Interviewer: The target is a bacterial 2'-5' RNA ligase family protein.

Target sequence: MVRRSNREKGATPLENPAVFERPLILTLRMDDPSQDRFDRLREEYFPKERNFIPAHLTLFHKLPGDREREIAATLYDLCGRQEPFSLAATGLVFMGRGVGYRLESSTLPAVRKTLADEWWPWLGAQDRRGFRPHVTVQNKVPPQEARALHRRLEETFAPFEVGAKGLLLWRYLGGPWEPAGSYGFRG

Starting minibinder: MFDIDDGFTPEERRILRLYEPPVQRMLRRMAESIRGGLSERQAERYFRYYKRYLKAEVRKLLREE

Co-folded model of the target and the binder:
Amino acid sequence: MVRRSNREKGATPLENPAVFERPLILTLRMDDPSQDRFDRLREEYFPKERNFIPAHLTLFHKLPGDREREIAATLYDLCGRQEPFSLAATGLVFMGRGVGYRLESSTLPAVRKTLADEWWPWLGAQDRRGFRPHVTVQNKVPPQEARALHRRLEETFAPFEVGAKGLLLWRYLGGPWEPAGSYGFRG
Amino acid sequence: MFDIDDGFTPEERRILRLYEPPVQRMLRRMAESIRGGLSERQAERYFRYYKRYLKAEVRKLLREE
Repeated sequence: MVRRSNREKGATPLENPAVFERPLILTLRMDDPSQDRFDRLREEYFPKERNFIPAHLTLFHKLPGDREREIAATLYDLCGRQEPFSLAATGLVFMGRGVGYRLESSTLPAVRKTLADEWWPWLGAQDRRGFRPHVTVQNKVPPQEARALHRRLEETFAPFEVGAKGLLLWRYLGGPWEPAGSYGFRG
Repeated sequence: MFDIDDGFTPEERRILRLYEPPVQRMLRRMAESIRGGLSERQAERYFRYYKRYLKAEVRKLLREE
């Protein structure tokens, strides 16, 4: 394990080796219109001082960074056999201190299961729990604010289609996400 | 175009230079993602979010000096 001592306060730039355990995050690559839609919603509703990453649909929250080459090879092979597909945004999810959109697909759970079965020994509790795909557009607000937004968005909600184009791999840097790979569905 | 300095004051840019290695790695990774099929539009949007994070960190360091 590559671990280094923390730097002194005030001399700690974004790159701190002791903070970098290098976990990886896997998200769905959505079509551009859908990504734009969720990013705009996030710009409107996510606290601006805390909104440092694009909207995302997470498949795995914490994969081992020291297995990156194995993970990349698996993603390359799986995505090469998978056709692009669609999801439906079917409703809203109240998340206590935020709001998200529920996404449903006949295909995405199988894709995720294939990966979860292969990576099972590496998965933590969060990634072993049931898969409920969603895109968060608000979090980190008082529950009253989240409840109000949830009600307002439900009043005008109509289902819409989301195109799934591939998978995106990221490295968690303790704040920002560093791109670690893009894998198109090319099946 | 990924111009990391745009939107920072000269004082902020001085502090931003402490982040040169991770910034350069980030720019490389973004270019690689575009070649791997991430749309340029989505990469530019991520770049704006990354700059927002950097600006928050740089401003914090200025306040704490």

All structures and binding changes here are computed predictions, not observations.

In the first trial, would A56R hurt how this binder sticks to the target?

Designer: No, the prediction shows no real effect. Alanine 56, in the binder's second helix, rests against target F52, and arginine does the same without finding a charged partner. Binder L38 adds a backbone hydrogen bond to target S182, to no evident benefit. The starting design remains the parent, the best so far and the base for the next swap.

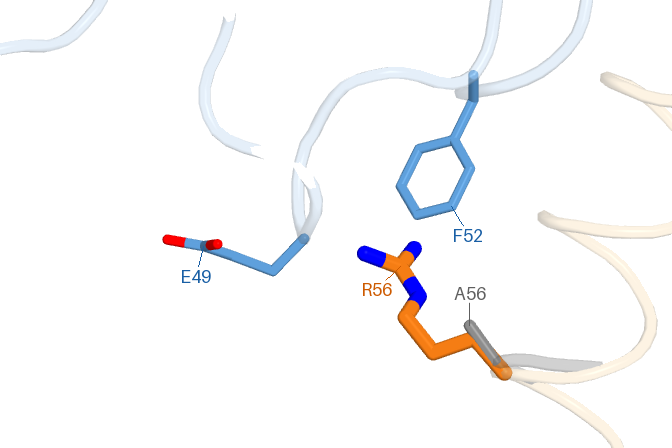
A56R beside target E49 and F52, with the old side chain gray, the new one orange and target residues blue. Throughout, dashed lines are the polar contacts of just the one model drawn; the text counts only contacts that most of the models share.

Interviewer: How does the variant with R25S and Y53I fare against the parent?

Designer: It fares far worse in the prediction. In the parent, R25 on the first helix forms a salt bridge with target E178, while Y53 on the second lies against target F52, G175 and P176. The variant cannot be placed reliably on the target, so its contacts are unknown, and neither swap can be blamed alone. Both are dropped.

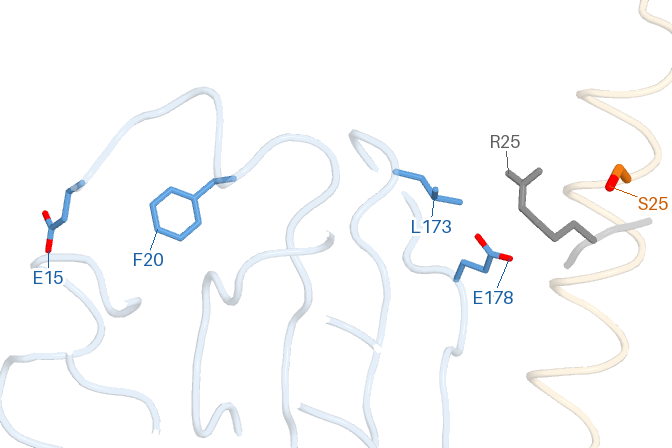
R25S with target E15, F20, L173 and E178.

Interviewer: Is the interaction likely to be reinforced by M30L with Y46W?

Designer: Yes, it is predicted to be reinforced. Binder M30, in the first helix, only grazes target P179, whereas leucine settles against it. In the second helix, tryptophan keeps the tyrosine's contacts with target P54, W170 and W177 and adds I53, giving up P179 and a hydrogen bond to the W177 backbone. A better fit to this nonpolar surface may outweigh that lost bond, though the credit belongs to the pair. Both swaps enter the parent.

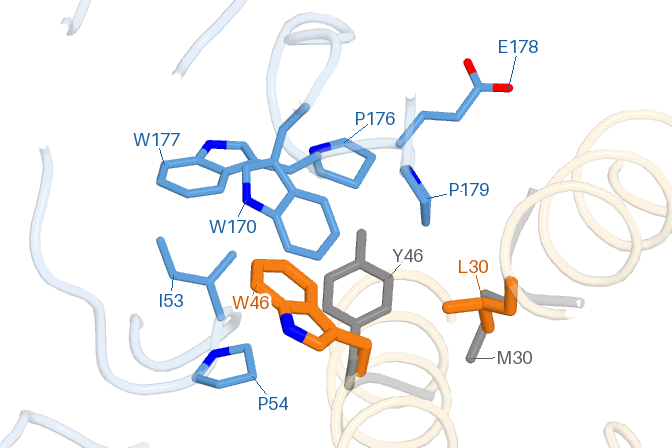
M30L and Y46W among target I53, P54, W170, W177 and P179.

Interviewer: Does the M26Q variant bind more tightly or more loosely than this parent?

Designer: Much more loosely, as modelled. Methionine 26, in the first helix, lies against target E178 and P179. Glutamine hydrogen bonds to E178 but leaves P179, the binder shifts, and its R25 loses the salt bridge to E178. This suggests that nonpolar contact with the proline is worth more than a new hydrogen bond. Methionine stays.

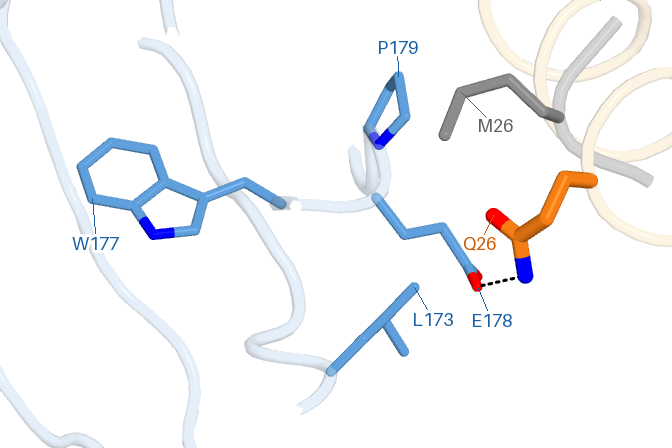
M26Q near target W177, E178 and P179.

Interviewer: Is S33M likely to strengthen binding?

Designer: Yes, stronger binding is predicted. The small serine in the first helix hardly reaches target P179, G181 and S182. Methionine fits against all of them and extends to L168 and W170. Its long, flexible side chain probably covers nonpolar surface on these strands that serine leaves open. Binder M26 and R29 lose interactions with target E178, but S33M comes out ahead and is carried forward.

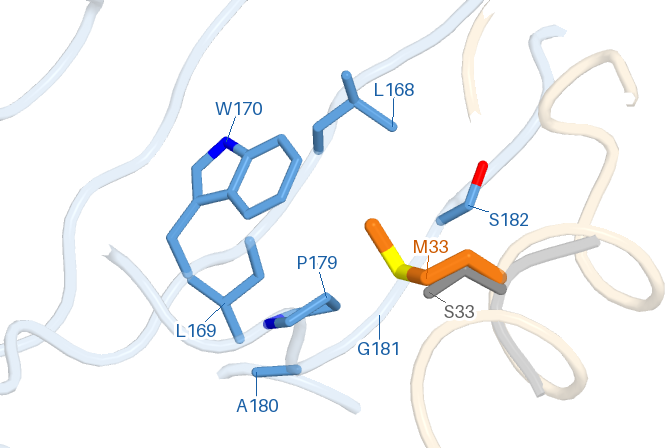
S33M with target L168, W170, P179, G181 and S182.

Interviewer: Tell me if R29G in the binder compromises binding.

Designer: It doesn't; it is expected to strengthen it. This first-helix arginine touches target P179 but sits near target R171, another positive charge, and it no longer has its salt bridge to E178. Glycine scarcely touches P179, and binder G37 loses a backbone hydrogen bond to the target's own R29. Relief of charge repulsion plausibly outweighs those losses. R29G joins the parent.

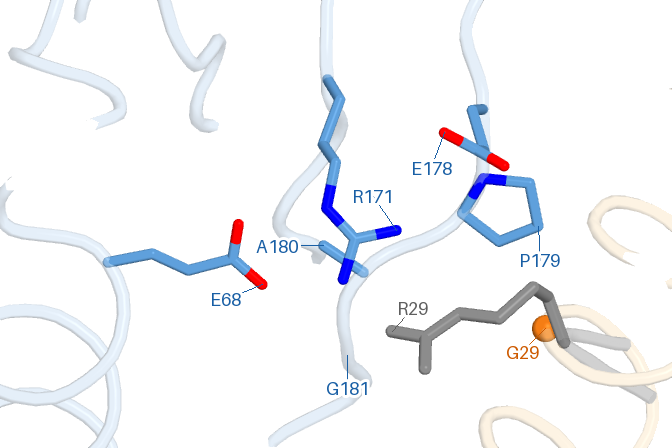
Binder R29G near target R171, E178 and P179.

Interviewer: Would M33E hurt how the binder sticks?

Designer: Yes, it's predicted to hurt badly. Glutamate hydrogen bonds to the backbone of target G181 and S182, but gives up methionine's contacts with L168 and W170. Binder L30 also leaves target P179, and G36 loses its backbone hydrogen bonds. Serine and glutamate both miss L168 and W170, which points to a need for nonpolar reach, and partly burying a charge may cost more still. The parent keeps M33.

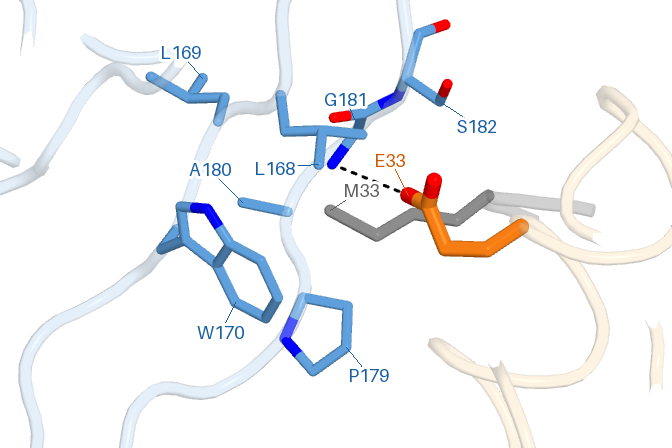
M33E with target L168, W170, G181 and S182.

Interviewer: How does L38F with R52V compare with the parent?

Designer: Its predicted binding is worse. L38, in the loop between the binder's helices, rests on target R29 and L168. Phenylalanine moves onto the patch that M33 covers in the parent. In the second helix, valine keeps contact with target F52 but forfeits arginine's salt bridge to E43 and hydrogen bond to the N51 backbone. The binder also shifts, parting its R25 from target E178. Crowding, lost polar bonds or both could be responsible, and neither swap is kept.

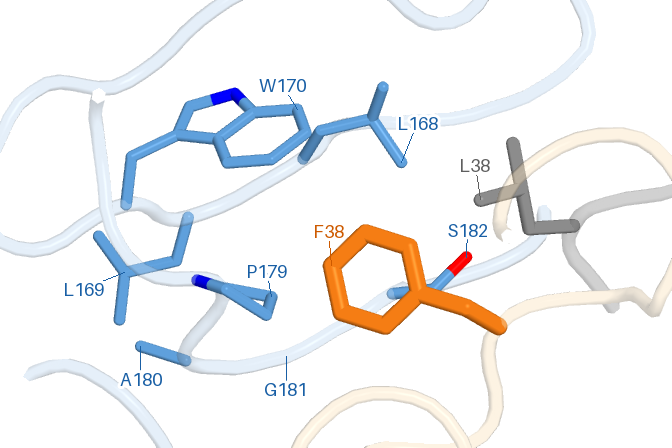
L38F with target L168, W170, P179, G181 and S182.

Interviewer: Is the interaction likely to be reinforced by L61R?

Designer: No, the prediction leaves it as is. Position 61 lies late in the second helix, where neither leucine nor arginine makes lasting contact with the target. That is probably why such a big chemical change matters so little. The parent stands.

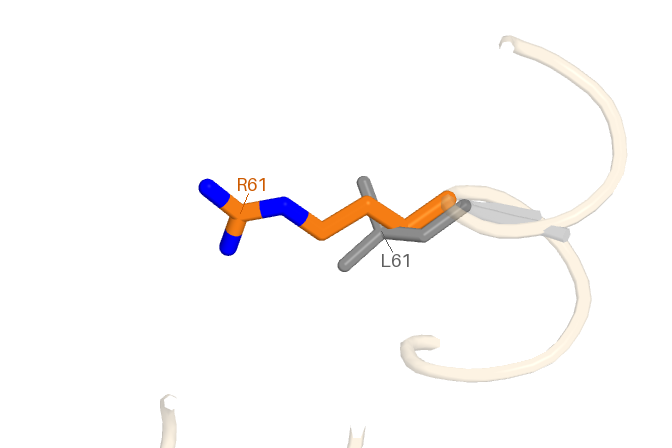
L61R, with no target residue close enough to be drawn.

Interviewer: With R41M and R45G, is binding tighter or looser?

Designer: Neither; it is modelled to bind about as well. Both arginines face an acidic target helix from the binder's second helix, R41 pairing with D36 and R45 with D36 and D39. Methionine keeps only a contact with target D32, and glycine just brushes P54. These salt bridges appear dispensable, perhaps because water competes well for such charges. With no gain, the parent is unchanged.

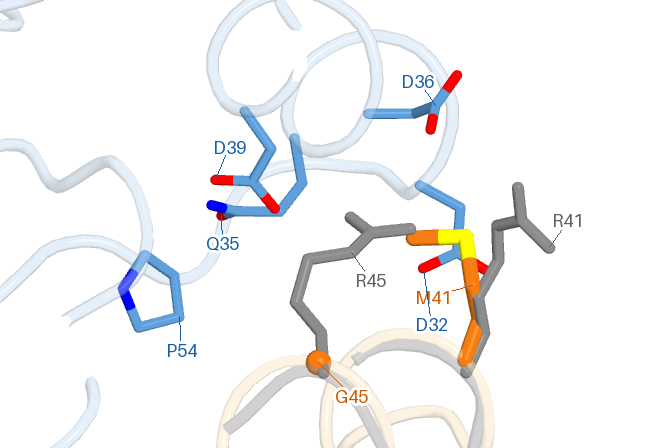
R41M and R45G with target D32, D36, D39 and P54.

Interviewer: Is Y49I likely to strengthen binding?

Designer: No, it is predicted to be neutral. Tyrosine 49, in the second helix, hydrogen bonds to target E43 and lies along the loop from N51 to P54. Isoleucine loses E43 and N51 but keeps F52, I53 and P54, so the nonpolar contact may be the useful part. Binder L38 also comes away from target R29 and L168 without an apparent net cost. Y49 stays.

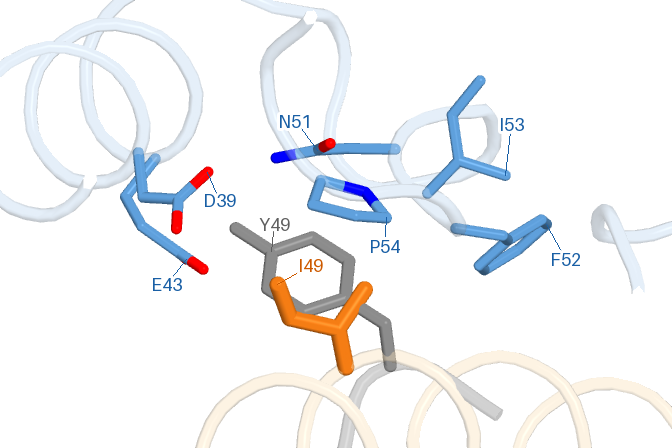
Y49I with target E43, N51, F52, I53 and P54.

Interviewer: Tell me if L38E compromises binding.

Designer: Yes, predicted binding is severely compromised. Glutamate forms a salt bridge with target R29, but leaves L168 and brings its negative charge near target D32. Binder G36 also loses its backbone hydrogen bonds to target R29 and S182. Since the previous trial tolerates losing leucine's contacts, repulsion and the disturbed backbone bonds seem the likelier causes. The parent keeps L38.

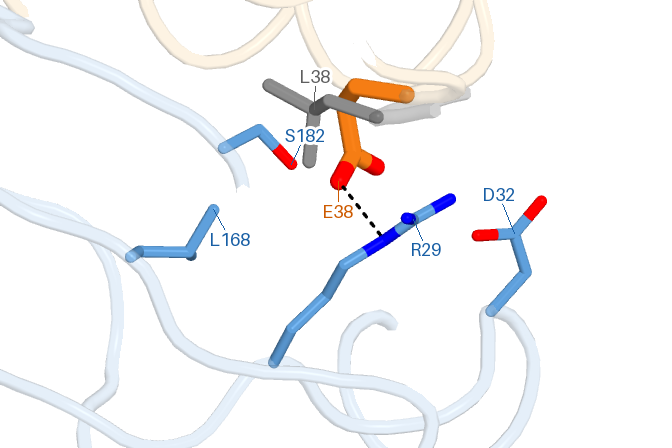
L38E among target R29, D32, L168 and S182.

Interviewer: Would M26V with L27R hurt the binder's hold?

Designer: No, no real effect is expected. Both sit in the first helix. Valine preserves methionine's contact with target P179, and position 27 has no stable target contact as leucine or arginine. Set beside M26Q in an earlier parent, this suggests that position 26 needs nonpolar character more than length. Neither swap is carried forward.

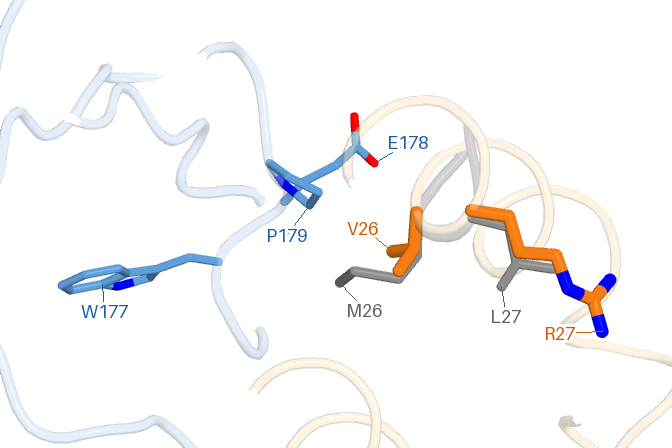
M26V and L27R with target W177, E178 and P179.

Interviewer: How does the Y53L variant fare against the parent?

Designer: About equally, by the prediction. Leucine keeps tyrosine's contacts with target F52 and P176 and loses only G175, so an aromatic ring seems unnecessary. That casts suspicion on R25S in the earlier pair with Y53I, but does not settle it, because isoleucine has a different shape and the parent has changed. Y53 is retained.

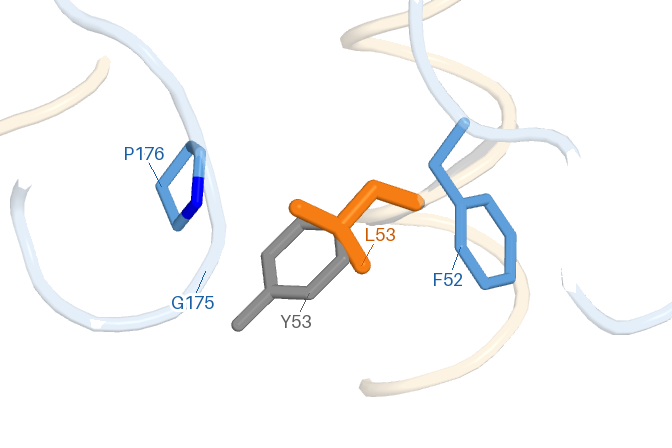
Y53L with target F52, G175 and P176.

Interviewer: Is the interaction likely to be reinforced by S39Y?

Designer: No, it is predicted to be greatly undermined. Serine 39, in the binder's loop, hydrogen bonds to target D32. With tyrosine, no trustworthy bound arrangement emerges, so there are no new contacts to explain the result. The ring may be too bulky to fit and make that bond. Serine stays.

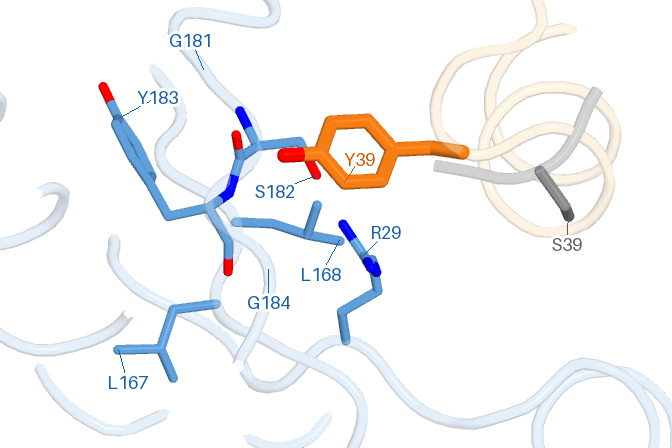
S39Y, laid onto the parent's pose, with target R29, L168, S182 and Y183.

Interviewer: Does the R45S variant bind more tightly or more loosely?

Designer: Neither; its computed binding is about the same. Serine gives up arginine's salt bridges to target D36 and D39 and only skims D39 and P54. This agrees with the trial containing R45G, now with no second swap to cloud the reading. The parent stays as it is.

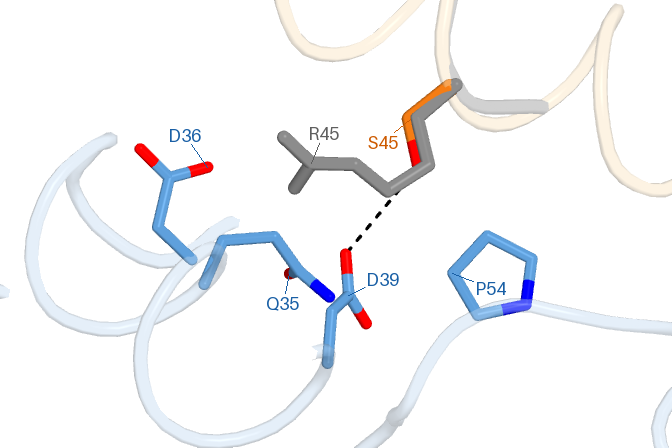
R45S with target Q35, D36, D39 and P54.

Interviewer: Is Y49M likely to strengthen binding?

Designer: No, the prediction is neutral. Methionine follows the target loop from N51 to P54 as tyrosine does, without the hydrogen bond to E43. Binder R45 switches its salt bridging from target D36 and D39 to E43. As with isoleucine, nonpolar contact at position 49 seems sufficient. The swap is not kept.

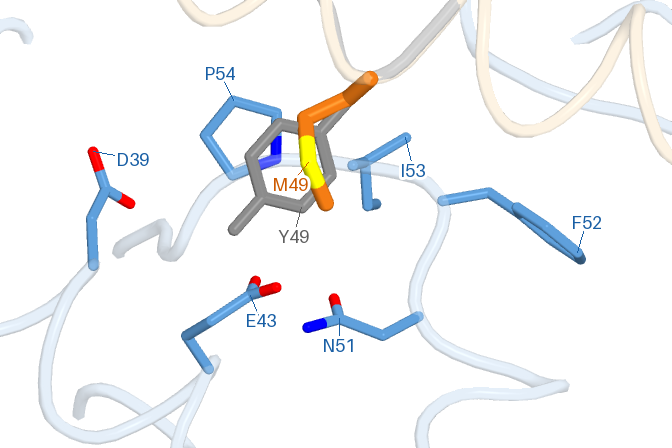
Y49M with target E43, N51, F52, I53 and P54.

Interviewer: Which design ranks best overall?

Designer: The one carrying R29G, M30L, S33M and Y46W. It is predicted to bind far better than the start, and its interface is modelled with confidence.

Its sequence: MFDIDDGFTPEERRILRLYEPPVQRMLRGLAEMIRGGLSERQAERWFRYYKRYLKAEVRKLLREE

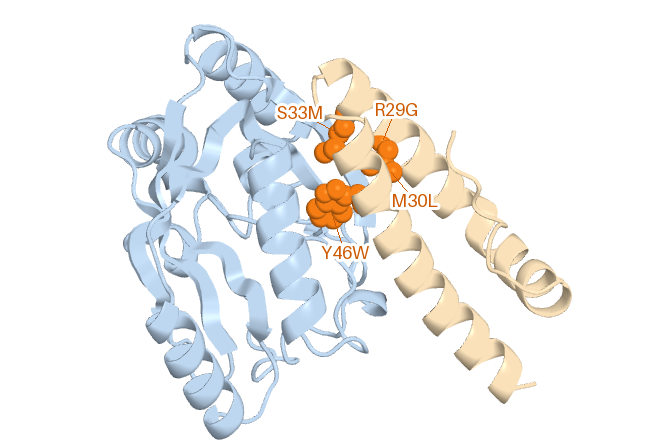
The whole final complex, with the target pale blue, the binder pale orange and side chains that differ from the start as orange spheres.

Interviewer: What does this target want from a binder?

Designer: The predictions favor nonpolar cover over target L168, W170 and P179. Methionine at binder position 33 is the clearest case. L30 and W46 help as a pair, with the tryptophan reaching target I53 and P54, and position 26 suits a nonpolar residue such as methionine or valine. Around the binder's loop, they favor leucine at 38, a small hydrogen-bonding serine at 39 and intact backbone bonds from G36.

Along target F52, binder positions 49 and 53 accept nonpolar side chains without a ring. The salt bridges from 41 and 45 appear optional, and 27, 56 and 61 tolerate arginine. Binder R25 and R52 are prudent to keep, though each is changed only in a pair.

The predictions argue against glutamate at 33 or 38, glutamine at 26, a bulky ring at 39, and arginine at binder position 29 beside target R171. On this surface, a new hydrogen bond or salt bridge is not expected to make up for disturbing the fit around it.